Client: A tyrosine sits among the aspartates of one helix on my target, a barstar (barnase inhibitor) domain-containing protein from Chitinimonas. What does a nanobody need to recognize that site?

The target sequence: MPLIRIEFVNVSQVEDFYEQLEGQLELDYEMGHSLDAVYDVLTDTEGTIELVWHDAGFSRVALGDWFLRVMDVLNIVSTERDDLTVTLD

The starting nanobody: EVQLVESGGGVVQPGGSLRLSCAASGFDIQGYKMEWVRQAPGKGPEWVSSIRGRRGRTLYADSVKGRFTISRDNSKNTLYLQMNSLRPEDTALYYCARGQGYFDFFRRNPYDYSSQGTLVTVSS

The two are predicted to dock like this:
């Protein structure tokens, strides 16, 4: 099973998150830019996922409520699979 | 520009079959949850079926399980609903929709784009 490391850097707008996530997953289709699409792509990805969010405190301030919503998605996926690790740095 | 254009509605006798199509443009249907919704005369919208994820995970309303099949052809960017064993209570306007805002459902429209709808009438 592959190890997939996803790193978010300088996420200050919602589109930064979608672009960085899509850019690191090597999908053969165009990922939707919605929280449902994030749920789907993380649920569909095979292998161990290590997700590192650098400067997450900055991102929380910049993204506001949306940051909390994406964290909800990450938490839900983490309960549905045991091979997703989320680190806020 | 995002568009959803449906076809395939009509009049059919009880026990009959119809296949609805929904051609999408402006986005990749494989990247979104796609749904069929129906609205019977004088009633609110009723979710019928959804398909989501790269592998096409499907869900159905209890009222249509075993009779309806949702599917998609990713190469044609088209969503389908095969409706078998139709009953008079299936009479409704059927439309396809792109799912959005699942995790903010109570404050947002769960669909950001929908088709105009096609009428399905099941009667003798």
């Amino acid at each position: 099973m592959p190890l997939i490391r996803i790193e978010f850097v300088n996420v200050s707008q919602v589109e930064d998150f979608y672009e960085q996530l899509e850019g690191q997953l090597e999908l053969d289709y165009e990922m939707g830019h919605s929280l449902d699409a994030v749920y789907d792509v993380l649920t569909d990805t095979e292998g161990t996922i290590e997700l590192v969010w650098h400067d997450a405190g900055f991102s929380r301030v910049a993204l506001g409520d949306w940051f909390l919503r994406v964290m909800d998605v990450l938490n839900i996926v983490s309960t549905e699979r045991d091979d997703l690790t989320v680190t806020l740095d | 520009e995002v568009q959803l254009v449906e076809s395939g509605g009509g009049v059919v006798q009880p026990g009959g079959s119809l296949r609805l199509s929904c051609a999408a443009s402006g986005f990749d249907i494989q990247g979104y949850k796609m749904e069929w919704v129906r609205q019977a005369p004088g009633k609110g919208p009723e979710w019928v079926s959804s398909i989501r994820g790269r592998r096409g995970r499907t869900l159905y309303a209890d009222s249509v399980k075993g009779r309806f099949t949702i599917s998609r052809d990713n190469s044609k960017n088209t969503l389908y609903l095969q409706m078998n064993s139709l009953r008079p209570e299936d009479t409704a306007l059927y439309y396809c929709a792109r799912g959005q805002g699942y995790f903010d459902f109570f404050r947002r429209n769960p669909y950001d784009y929908s088709s105009q709808g096609t009428l399905v009438t099941v009667s003798s």

Consultant: All the structures and binding outcomes here are computer predictions, not measurements. With each chain numbered sequentially, rather than by an antibody scheme, your tyrosine is Y39. In the starting model, binder F103 rests against it and target L35, V73 and I76. Nearby, binder K33, R52 and R57 form salt bridges along the target's acidic row of D36, D40 and D44, while CDR1 lies against the preceding target loop. Each mutant is compared with the working design, meaning the best so far.

Client: What does R108->D do, in the binder's long third loop?

Consultant: Predicted affinity is essentially unchanged. Neither arginine nor aspartate holds a steady contact with the target, which may be why reversing the charge matters so little in this mutant. The working design stays as it is.

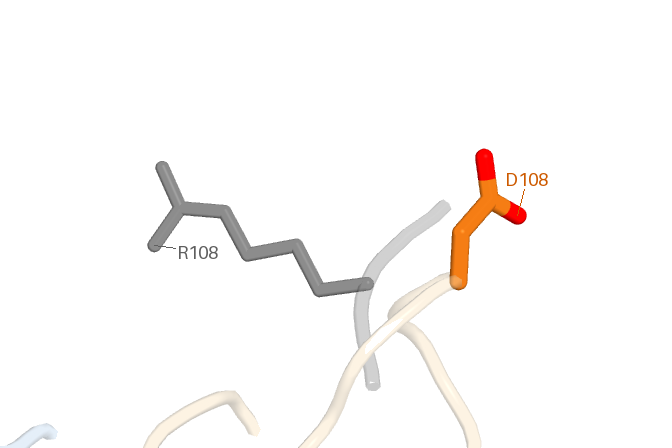
Binder R108->D, with the old side chain gray and the new one orange; target residues, blue in other close-ups, are too distant to be drawn. These views use one predicted model apiece and draw its polar contacts as dashes; the discussion ignores those that don't recur across predictions.

Client: And Q30->I, in CDR1?

Consultant: Predicted binding is weaker, so Q30 stays. The glutamine lies against target Y29, whereas the isoleucine mutant cannot be placed with confidence. A branched, nonpolar side chain may suit that spot less well, but no reliable structure backs that inference.

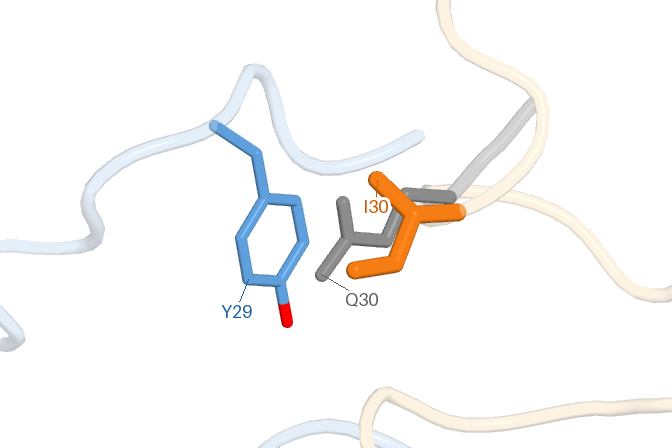
Binder Q30->I beside target Y29.

Client: What about F103->T, in the third loop?

Consultant: This substitution is predicted to improve binding, and it enters the working design. The phenylalanine's contacts with target L35, Y39, V73 and I76 disappear, and threonine makes no lasting ones. However, binder Y102 now reaches target I76, binder Y32 meets target S34, and binder K33 settles against target D36, although binder R54 stops packing against target D44. Removing one bulky ring may let its neighbour take over the hydrophobic patch.

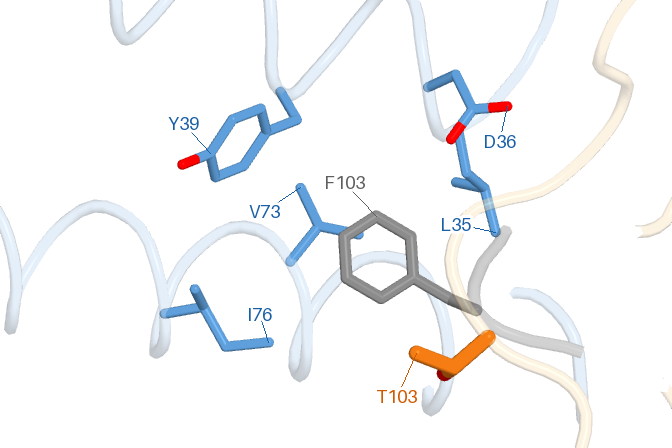
Binder F103->T with target L35, D36, Y39, V73 and I76.

Client: How does G99->L fare, at the start of that loop?

Consultant: Predicted affinity is far lower, and the glycine is kept. It only grazes target S34 and D36, and with leucine there is no dependable model of the complex. The position probably needs glycine's small size or its backbone freedom.

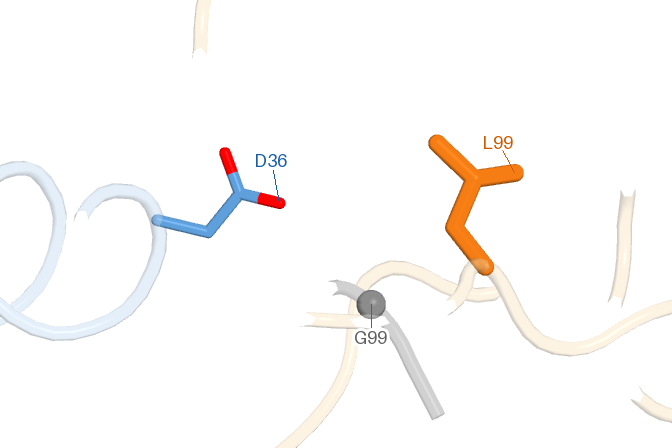
Binder G99->L near target D36.

Client: Suppose the binder takes Y102->R, further along.

Consultant: Predicted binding is about the same, so Y102 remains. The tyrosine covers target L35, Y39, V73 and I76, while arginine keeps only Y39. Arginine's flat guanidinium group can lie against an aromatic ring, and its charge may suit an acidic target, but the contacts alone don't explain why the loss is tolerated.

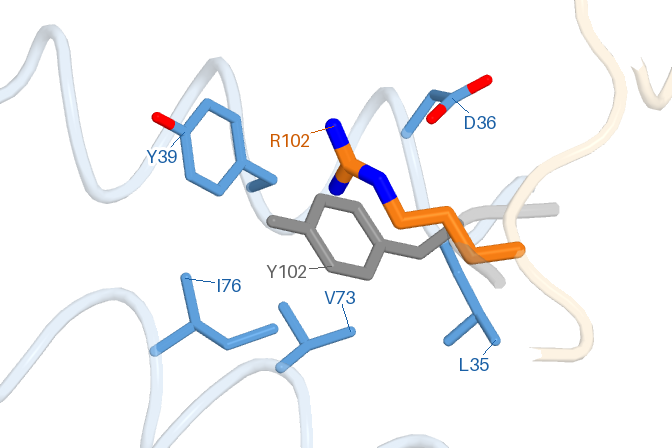
Binder Y102->R with target L35, D36, Y39, V73 and I76.

Client: What comes of Q100->W, in the same loop?

Consultant: It makes a much poorer predicted binder and is dropped. Both side chains merely brush target S34, L35 and D36, but binder Y32 loses its contact with target S34. The large indole may disturb the neighbouring packing, though that small change hardly accounts for so large a fall.

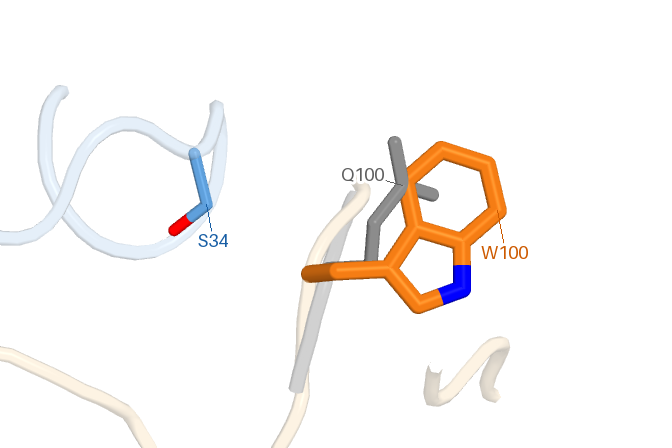
Binder Q100->W beside target S34.

Client: And G53->A, in CDR2?

Consultant: That is predicted to destabilize the complex greatly, so G53 stays. The glycine skims target D40 and D44, and the alanine mutant has no trustworthy placement. Between binder R52 and R54, even an added methyl might crowd the target or distort the turn that presents those arginines.

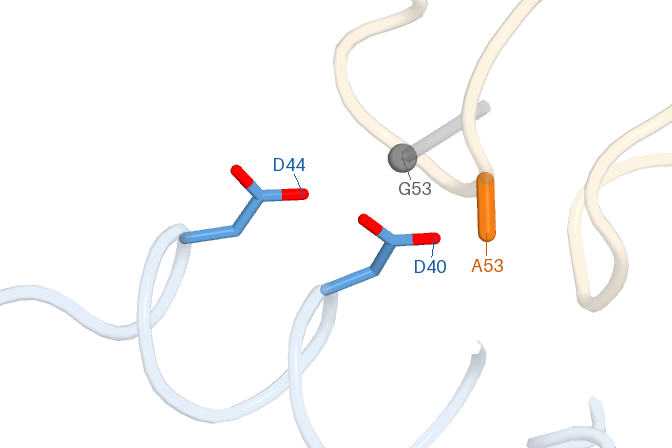
Binder G53->A near target D40 and D44.

Client: Back in the third loop, what does G101->N do?

Consultant: Predicted affinity is lower, and the glycine is retained. Either residue makes only glancing contact with target L35 and D36. Binder D104 gains a salt bridge with target R69, while binder Y32 comes away from target S34. The new charge pair apparently does not repay the cost of rearranging the loop.

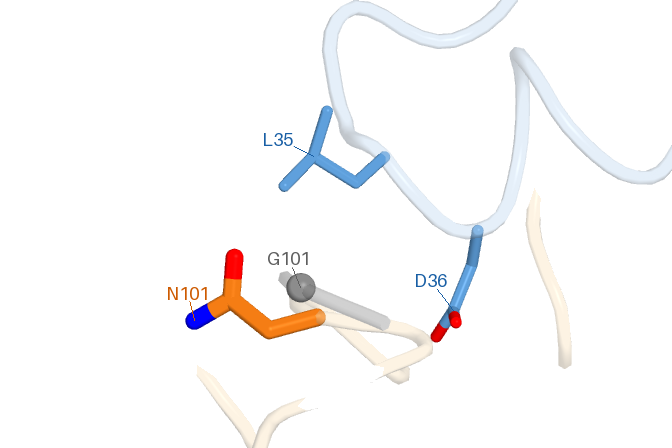
Binder G101->N with target L35 and D36.

Client: What happens with R108->D now that the working design has T103?

Consultant: This time predicted binding is stronger, and D108 is carried forward. Neither residue has a steady target partner, so direct contacts don't explain the gain. Longer-range electrostatics could contribute. A substitution that is neutral in one background can evidently matter in another.

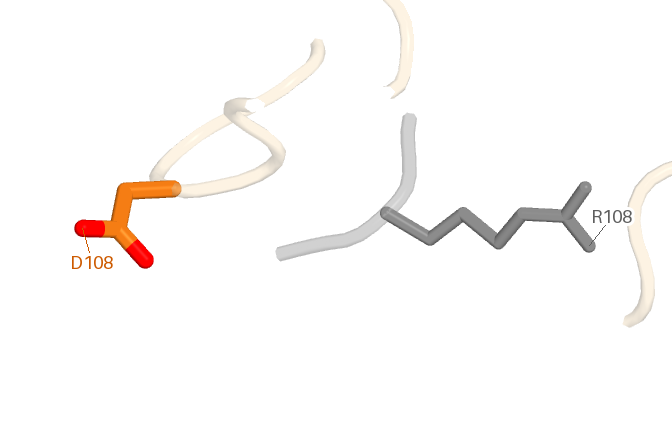
Binder R108->D, with the old binder laid onto the new pose and no target residue near enough to be drawn.

Client: How about R54->L, in CDR2?

Consultant: It is predicted to impair binding, so R54 is kept. Leucine preserves the contact with target Y29 and the backbone hydrogen bond to target D44, and also leans on D44, but it cannot form arginine's salt bridge with target D28. Elsewhere, the binder's own D28 stops packing against target E30, and binder D108 pairs with target R69. The lost salt bridge is a plausible main cost.

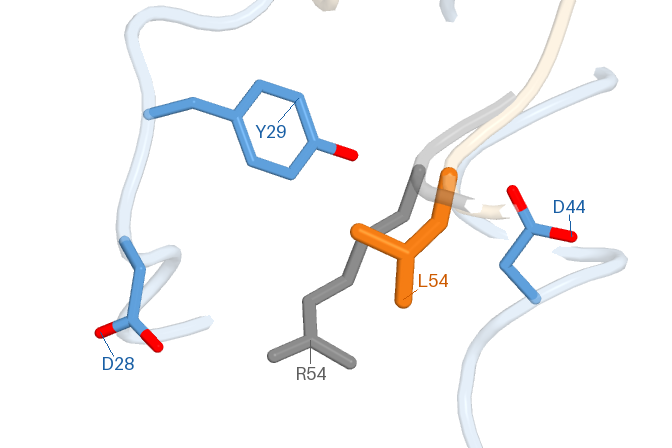
Binder R54->L with target D28, Y29 and D44.

Client: And Q100->T, in the third loop?

Consultant: This mutant is a poorer predicted binder and is set aside. Threonine, like glutamine, only lightly touches target S34, L35 and D36, while binder D28 loses its packing against target E30. Since both a larger and a smaller replacement fall short, glutamine's slender, flexible shape may be what fits.

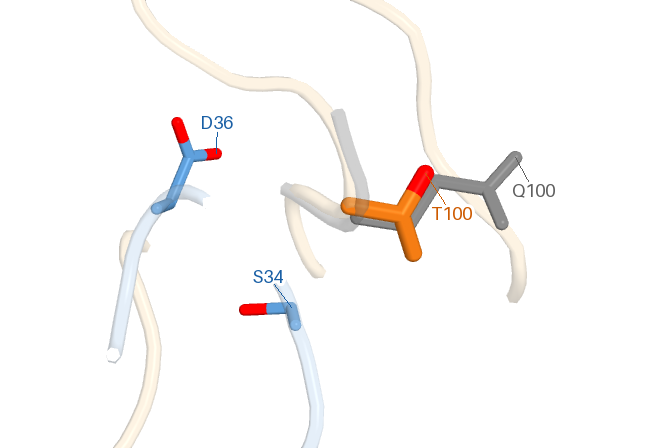
Binder Q100->T near target S34 and D36.

Client: What does D28->K do in the binder's CDR1?

Consultant: Predicted affinity is higher, and K28 joins the working design. Lysine gives up aspartate's hydrogen bond to the backbone of target E30 but still lies against that residue. A positive charge beside a glutamate probably relieves repulsion, even without a salt bridge. Binder Q100 also gains a backbone hydrogen bond to target D36, and binder D108 a salt bridge with target R69, so the benefit may be spread across the interface.

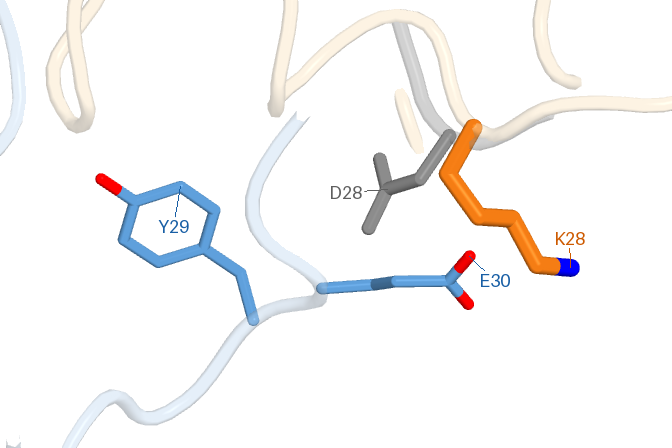
Binder D28->K beside target Y29 and E30.

Client: What of R52->N, in CDR2?

Consultant: Predicted binding is far weaker, and R52 stays. The arginine bridges to target D36 and D40 and presses against Y39 and D40. The asparagine mutant yields no reliable arrangement, but a short, neutral side chain would hardly be expected to span two carboxylates and cover the ring as well.

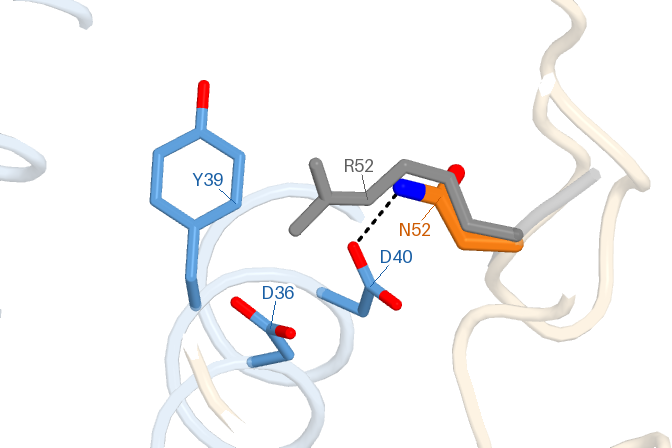
Binder R52->N with target D36, Y39 and D40.

Client: How does Y32->H turn out, in CDR1?

Consultant: It lowers predicted affinity, so the tyrosine remains. Binder Y32 rests on target G32 and S34 and hydrogen-bonds to the backbone of target H33. Histidine keeps only the G32 contact, presumably because its smaller ring lacks the reach of tyrosine and its hydroxyl.

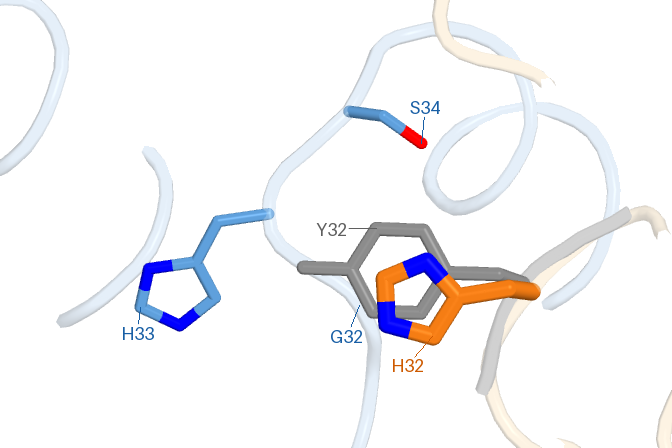
Binder Y32->H with target G32, H33 and S34.

Client: And R57->L, in CDR2?

Consultant: The substitution is predicted to destabilize the complex and is not adopted. Arginine forms salt bridges with target D40 and D44, whereas leucine finds no lasting contact. A hydrocarbon side chain seems to offer little to this acidic face of the helix.

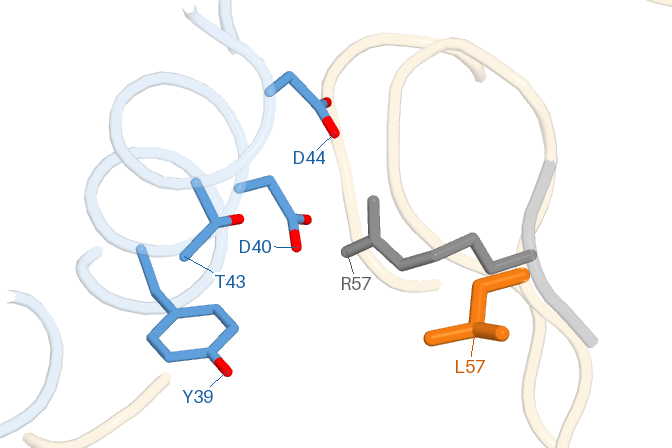
Binder R57->L with target Y39, D40, T43 and D44.

Client: What does D108->T do, in the third loop?

Consultant: Predicted binding weakens, so D108 is kept. In the working design the aspartate pairs with target R69, and threonine has no steady partner. That suggests the negative charge is useful here, although the pair is absent when D108 first enters the working design and may not be its whole contribution.

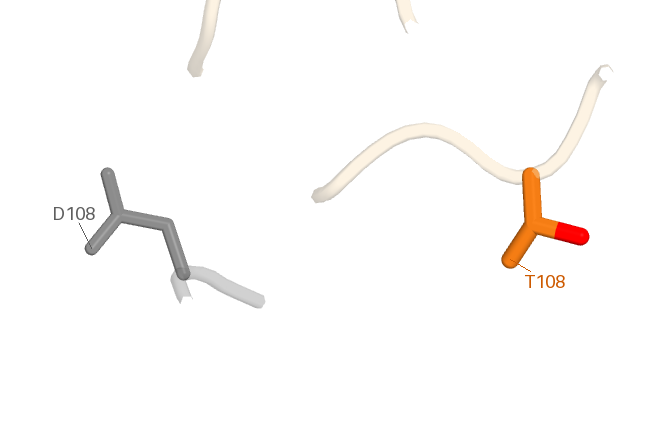
Binder D108->T, with the old binder superimposed on the new pose and no target residue close enough to be shown.

Client: And G101->A, in that same loop?

Consultant: Predicted affinity drops, and G101 stays. Glycine grazes target L35 and D36, and alanine only D36, a difference too faint to explain much. With asparagine also disfavored, the loop may need a backbone shape that glycine adopts most easily.

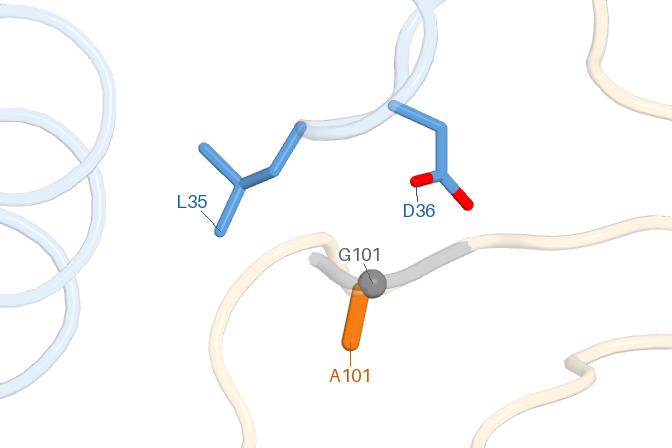
Binder G101->A near target L35 and D36.

Client: Which design comes out best overall?

Consultant: The one carrying D28->K, F103->T and R108->D. Its predicted binding is far stronger than that of the starting nanobody, and its interface is modelled with confidence.

Its sequence: EVQLVESGGGVVQPGGSLRLSCAASGFKIQGYKMEWVRQAPGKGPEWVSSIRGRRGRTLYADSVKGRFTISRDNSKNTLYLQMNSLRPEDTALYYCARGQGYTDFFRDNPYDYSSQGTLVTVSS

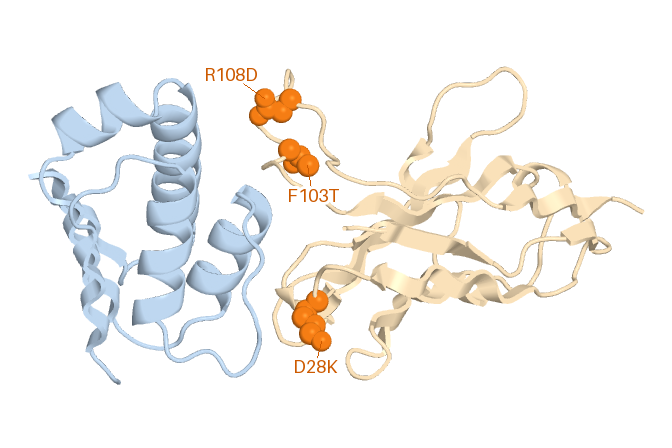
The whole final complex, with the target pale blue, the binder pale orange, and the side chains that differ from the start as orange spheres.

Client: So what does this target want from a binder?

Consultant: The predictions favor long, positive side chains facing its acidic surface. Binder R52 pairs with target D36 and D40, binder R57 with target D40 and D44, and binder R54 with target D28. Binder K33 also pairs with target D36, though no mutant tests it. Beside target E30, lysine is preferred to aspartate at binder position 28. The charge preference reverses at binder position 108, where aspartate meets target R69.

Along the target's loop, they favor binder Q30 against Y29 and binder Y32 across G32, H33 and S34, with binder G31 bonding backbone to backbone with target G32. Binder Q100 adds backbone hydrogen bonds to target L35 and D36. The target's hydrophobic patch of Y39, V73 and I76 is covered by binder Y102, although arginine does about as well where it is tried, and threonine is preferred to a second aromatic ring at binder position 103.

They argue against neutral replacements for the CDR2 arginines, a smaller ring at binder position 32, and bulky or branched residues in place of binder Q30 or Q100. They also favor leaving binder G53, G99 and G101 alone: these glycines scarcely contact the target, yet every replacement tried lowers predicted affinity.